# Side-chain preferences of a minibinder against a CoA pyrophosphatase

The target is CoA pyrophosphatase from an Actinomycetota bacterium.

Target sequence: MTWRSTGELLVPADSLPTWVQPVAQFASSTHVSQLTRFVPTTGAGRHAAVLILLGEGPEVVLVQRAGGDALHSGQPAFPGGVVELSDTDSVDAALRETYEEIGVAQDEVTPFALLPDLLIPVSDFVVSPVLALWRAPHEVSATDLNEISSVHRIPIRDLAAAGNRCSVRHPSGFVSPGFEVSSMLVWGFTAGILNGLLREAGWEEPWDSERVITLSG

Starting binder sequence: SKEWLEEILEIIEEMLEEDNFDDLYEIYKILKRNKDDDDDEEVRELVFEFLFFFYYEYDFILSILSKSGPEERKEIMREVLRNMKERLEEALSR

Every structure and every judgement about binding here comes from prediction, and none has been measured.

## The binder's third helix and the target's loops

The first variant, K67R, leaves predicted binding essentially unchanged. In the binder's third helix, K67 forms salt bridges with target E97 and E101 and a hydrogen bond to the G80 backbone, but lies near the like-charged R65. Arginine extends the salt bridges to E100 and E147 and gives up the hydrogen bond. The wider pairing brings no net benefit, so lysine stays.

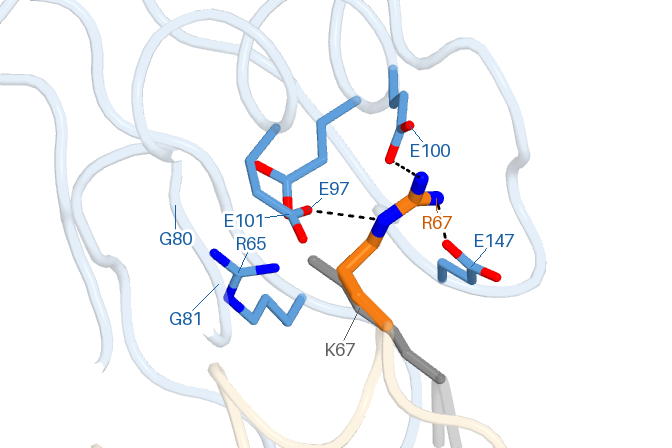
K67R near target R65, E97, E100, E101 and E147, with the old side chain in gray, the new one in orange and target residues in blue. Dashes in these pictures mark polar contacts in a single prediction; the text follows the consensus of the predictions, so the two can differ.

F54M+Y55Q+E75L+N83E ranks worse than the starting design. Beforehand, binder F54 rests against target L71, and Y55 lies along target H170, P171, W187 and L215. In the binder's fourth helix, N83 hydrogen-bonds to the target's V122 backbone, while E75 only grazes target R46. The variant cannot be placed reliably on the target, so its contacts are unknown, and no single mutation can be blamed.

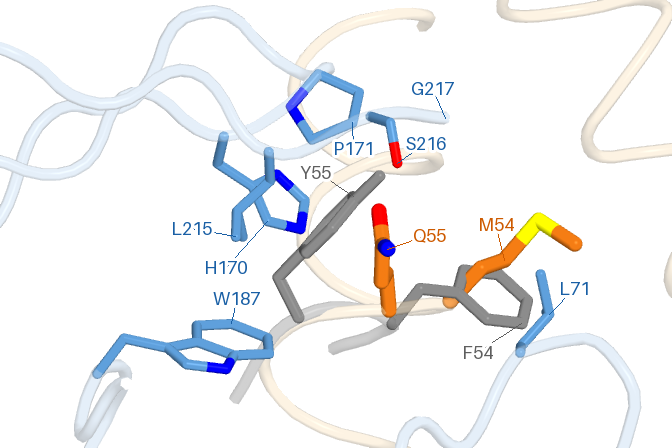
Y55Q and F54M beside target L71, H170, P171 and W187.

Made alone, F54K is predicted to impair binding. It puts a flexible, charged side chain where a ring meets target L71 and the binder's backbone bonds to target H72. Lysine may suit these surroundings poorly, but the modelled pose is too uncertain to confirm this. The starting design is retained.

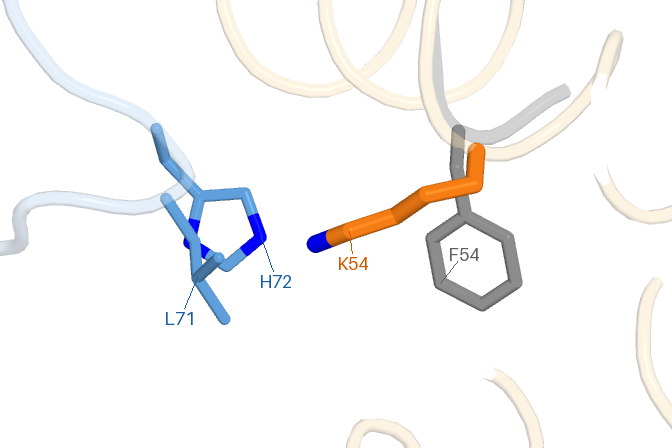
F54K with target L71 and H72.

With E57H, the modelled interface improves. Binder E57 lies against the target's I120, P121 and V122 and hydrogen-bonds to V122 and S123, whereas histidine keeps only the I120 contact. Elsewhere, binder D59 gains a hydrogen bond to target Q75, and binder Y56 loses contact with target H170, F174 and S176. A mostly neutral ring is plausibly easier to bury beside this nonpolar stretch than a carboxylate, even at the cost of hydrogen bonds. E57H is carried forward.

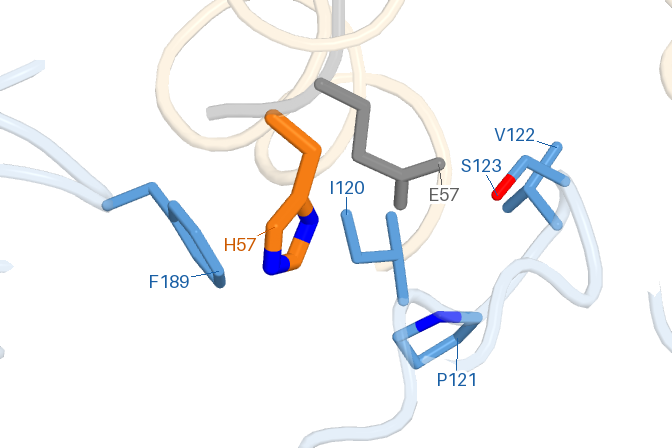
E57H alongside target I120, P121, V122, S123 and F189.

Adding Y55E is predicted to stabilize the complex greatly. The tyrosine leans on target H170, P171 and W187. Glutamate leaves W187, keeps the other partners, reaches F174, and hydrogen-bonds to both the backbone and side chain of S172. A carboxylate can accept bonds from an amide and a hydroxyl together, which probably makes it a better match for this loop. The best design so far now carries Y55E+E57H.

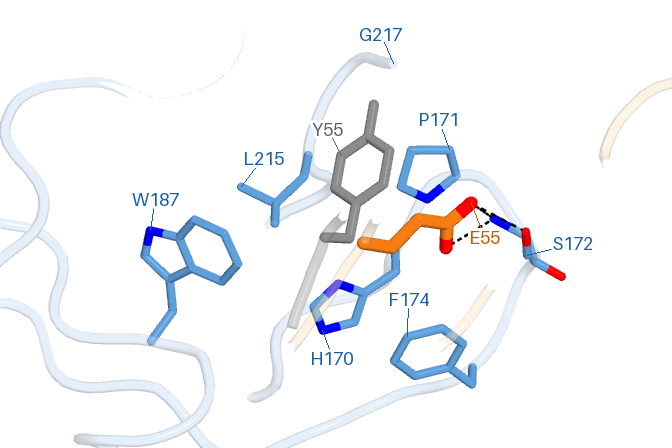
Y55E among target H170, P171, S172, F174 and W187.

## The target's V122 loop and F174 strand

F50H+F53I+L62Q+E79I is less likely to bind, by the model, and is set aside. Binder position 50 still touches target V122, and position 62 goes from marginal contact to no stable partner. Isoleucine at 53 exchanges the phenylalanine's contacts with target I120 and S123 for F38 and P121. At 79, nonpolar contact replaces a salt bridge to target R46. Either of these last changes could be costly, but the variant does not separate them.

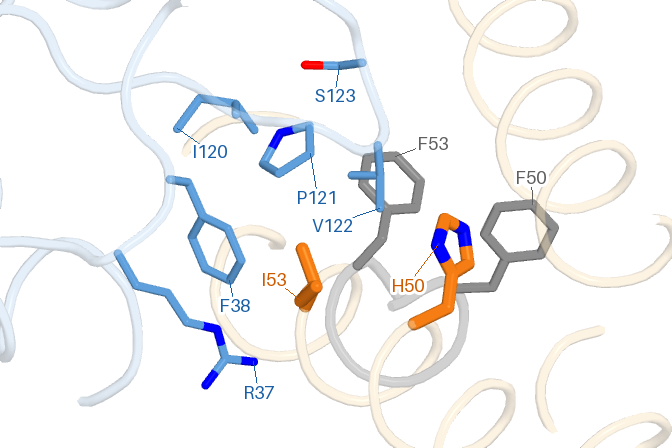
F53I and F50H near target F38, I120, P121, V122 and S123.

The modelled interface deteriorates sharply with E49R+F52L+F54Y+E55A. Binder R49 and L52 both meet target F38, with position 52 leaving target F174. Binder Y54 contacts target H170 in place of the earlier backbone bond to H72. Alanine at 55 stays beside H170 and F174 but loses the hydrogen bonds to S172. That loss is a reasonable suspect given the effect of Y55E, although the other mutations may contribute. None is kept.

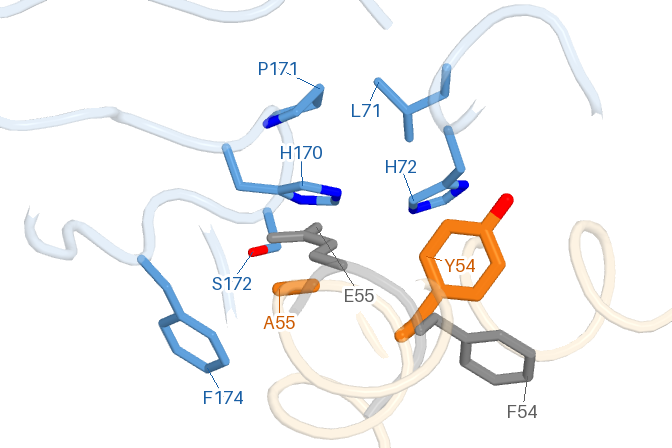
E55A and F54Y with target H72, H170, S172 and F174.

## Target F125, the glutamate cluster and the H72 loop

I64L ranks about level with the best design so far. Binder I64 sits against target G81 and F125, and leucine also reaches A48, while binder F53 loses touch with target I120 and S123. The site appears to accept either branched hydrophobic side chain, and isoleucine remains.

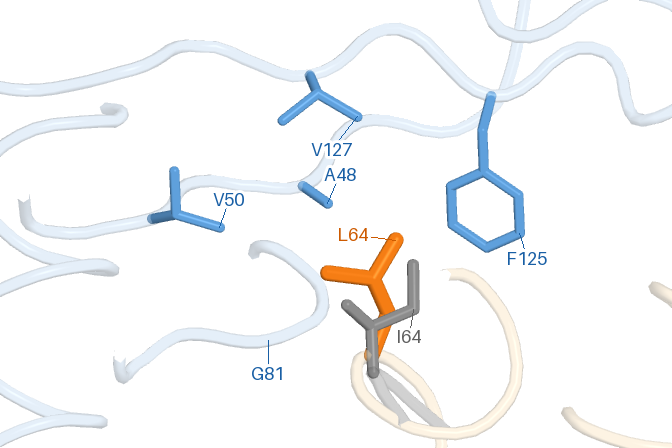
I64L beside target A48, G81 and F125.

Tried again, now alongside Y55E+E57H, K67R makes no appreciable difference to predicted binding. Both side chains form salt bridges with target E97 and E100, and arginine lies against E100 and E101 where lysine touches E147. Either positive charge seems to satisfy this acidic cluster, and the mutation is not adopted.

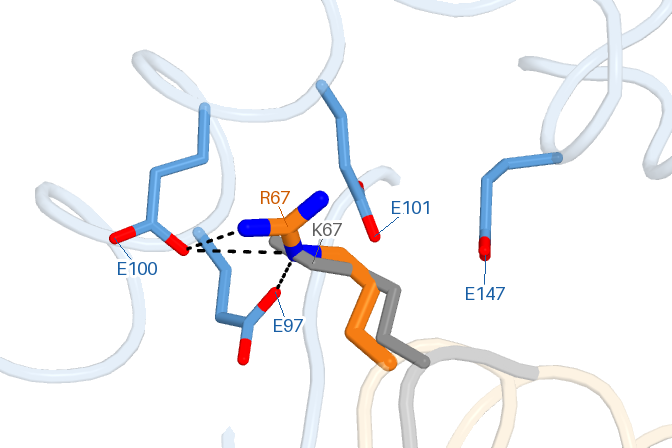
K67R amid target E97, E100, E101 and E147.

F53L+L62M+S66A+E75Y is predicted neither to stabilize nor to destabilize the complex. Binder L53 keeps only V122 of the phenylalanine's target partners, M62 reaches target H72, and position 66 stays peripheral. The salt bridges from binder E75 and E79 to target R46 disappear, while new hydrogen bonds join binder D59 to target S73 and binder Y25 to target G217. Gains and losses may cancel, and the best design so far stands.

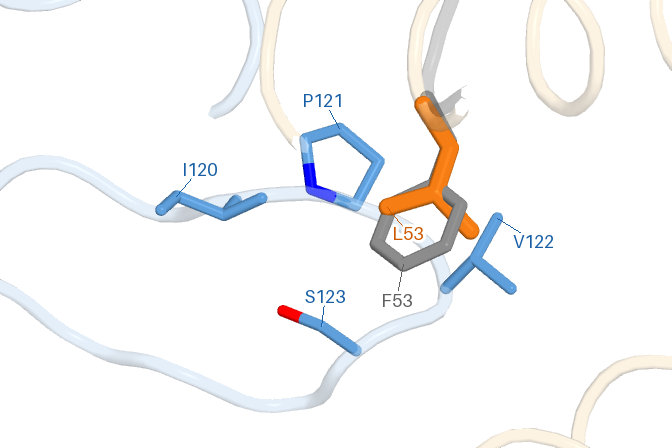
F53L against target I120, P121, V122 and S123.

L62I leaves the ranking much as it was and is not retained. Binder L62 only brushes target D69. Isoleucine contacts target H72, but binder F54 and Y58 lose their own contacts with that residue, suggesting an exchange of partners with little net effect.

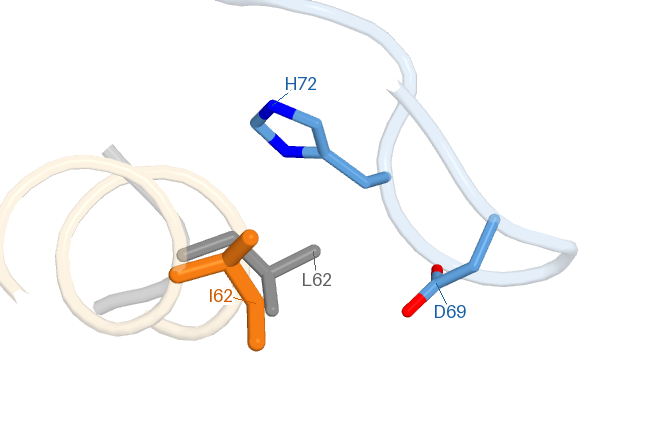
L62I near target D69 and H72.

Y25G+I64L+K67R+E79H is predicted to improve binding. Glycine at 25 removes a contact between the binder's second helix and target L71. Binder L64 nestles among target A48, G81, V82 and F125, and R67 hydrogen-bonds to the target backbone at F78 and G80 while pairing with E101. Binder H79 trades the salt bridge with target R46 for hydrogen bonds to the R46 backbone and to D124, and also touches F125. Binder D59 gains a salt bridge to target R65.

Since I64L and K67R are each neutral alone, the gain presumably comes from E79H, from Y25G or from the mutations acting together. All four are carried forward.

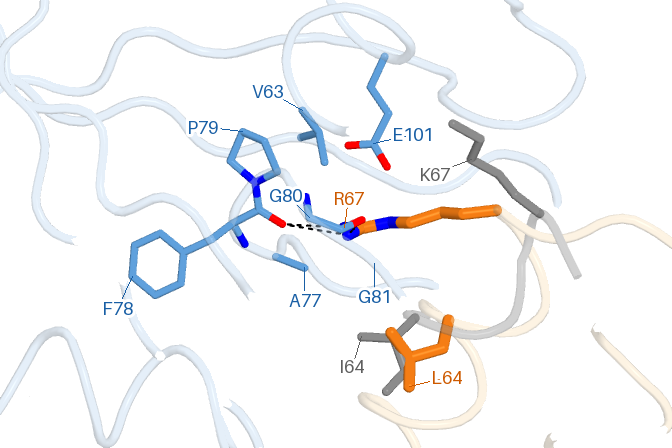
K67R and I64L with target F78, G80, G81 and E101.

## The target's G188 patch and the edges of the interface

F52L+F53L+Y56F+L64G ranks far worse than the best design so far. Binder L52 keeps target F174 and adds F38, but L53 retains only target V122. Phenylalanine at 56 stays in much the same site without the tyrosine's hydrogen bond to the target's G188 backbone. Glycine at 64 gives up the packing against target A48, G81, V82 and F125, and may also loosen the helix. These losses offer a plausible joint explanation, and the variant is discarded.

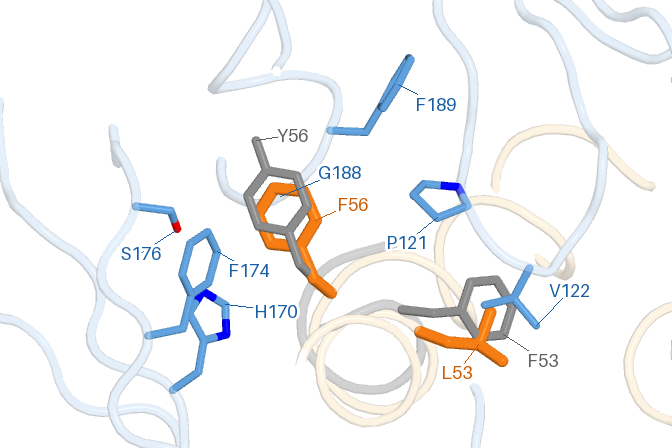
Y56F and F53L near target V122, F174, S176, G188 and F189.

L51I+Y56W+H57Y+L64I is predicted to destabilize the complex and is also dropped. Binder position 51 stays marginal, Y57 adds a contact with target F189, and I64 loses target V82. Tryptophan at 56 reaches target G192, but gives up H170 and the hydrogen bond to G188. The salt bridge from binder D59 to target R65 goes too. The larger rings may shift how the helix sits, although their separate effects are unknown.

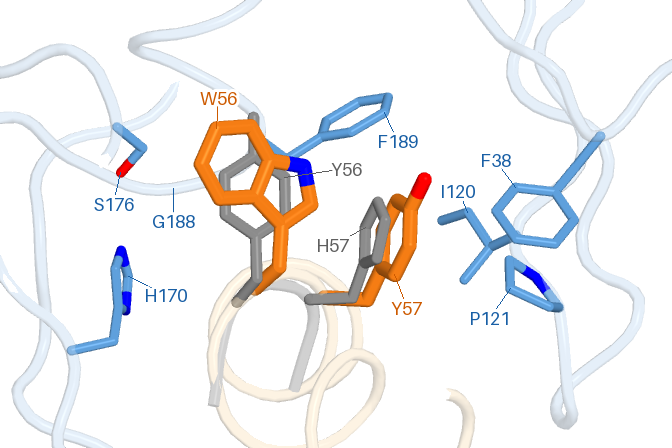
Y56W and H57Y among target I120, P121, H170, G188 and F189.

With E49L, the modelled interface is neither better nor worse. Leucine meets target P121 and V122 just as glutamate does, amid some gains and losses elsewhere. A negative charge at binder position 49 therefore seems unnecessary, but removing it brings no advantage, and E49 stays.

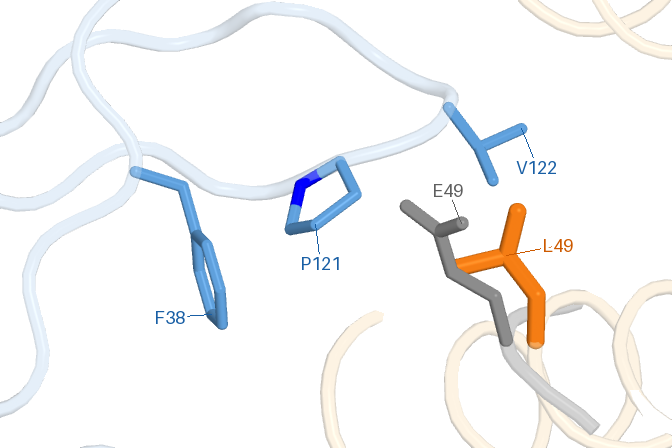
E49L beside target F38, P121 and V122.

L62Q is about as likely to bind, by the model, as the best design so far. Glutamine preserves the leucine's contact with target R65 and adds D69. This binder position faces charged residues and appears to tolerate polar and nonpolar side chains alike. Leucine is kept.

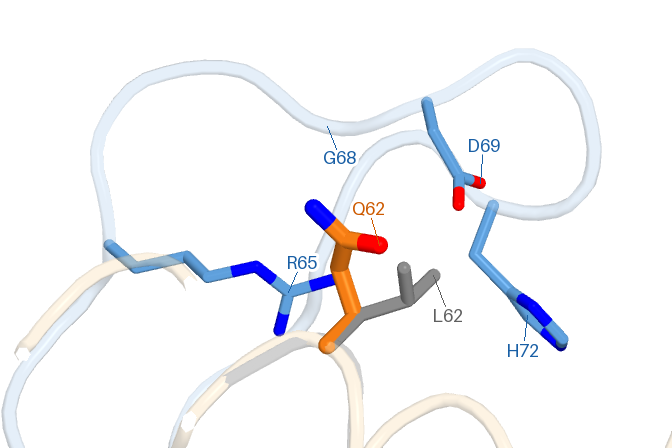
L62Q with target R65, G68, D69 and H72.

E49Q has little effect on the ranking and is not adopted. Glutamine withdraws from target P121 and only skims V122, which suggests that the contacts made by binder E49 contribute little.

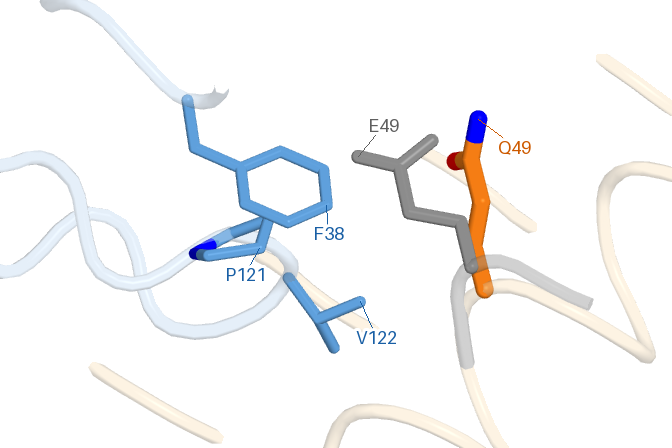
E49Q near target F38, P121 and V122.

Y56R is predicted to impair binding. The binder's tyrosine fits among target H170, F174, S176, G188 and F189 and hydrogen-bonds to the G188 backbone. Arginine merely touches G188, and the salt bridge between binder D59 and target R65 is lost as well. A flexible, charged chain is apparently a poor substitute for a ring in this largely uncharged site, so Y56 remains.

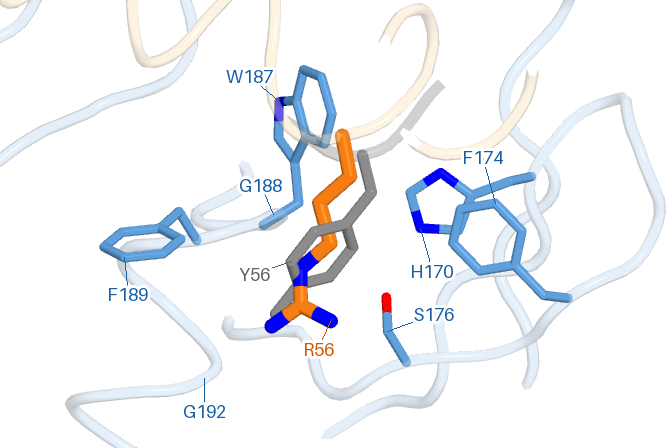
Y56R amid target H170, F174, S176, G188 and F189.

## The interface as a whole

The best design overall carries Y25G+Y55E+E57H+I64L+K67R+E79H. It ranks far better than the starting design, and its interface is predicted with confidence.

Final binder sequence: SKEWLEEILEIIEEMLEEDNFDDLGEIYKILKRNKDDDDDEEVRELVFEFLFFFEYHYDFILSLLSRSGPEERKEIMRHVLRNMKERLEEALSR

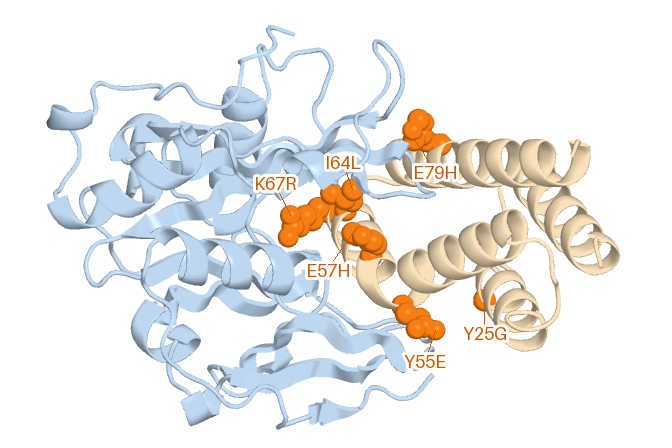
The whole final complex, with the target in pale blue, the binder in pale orange and side chains that differ from the start as orange spheres.

The predictions favor a binder anchored by positions 55 to 57 of its third helix, where single mutations give the clearest evidence. They prefer glutamate at 55, accepting hydrogen bonds from target S172, tyrosine at 56, filling the site by target F174 and G188, and histidine over glutamate at 57, beside target I120.

Around this core, the modelled interface places binder F52, F53 and F60 against nonpolar target surface. It accepts leucine or isoleucine at 64, next to target F125, and lysine or arginine at 67, facing the target's glutamates. Histidine at 79 ties the fourth helix to target R46 and D124, although its benefit is never isolated. Binder positions 49 and 62 accept both polar and nonpolar side chains.

The predictions disfavor lysine at 54 and arginine at 56. On the weaker evidence of combined mutations, they also argue against removing the carboxylate at 55, enlarging the rings at 56 and 57 together, or trimming the aromatic residues while reducing position 64 to glycine.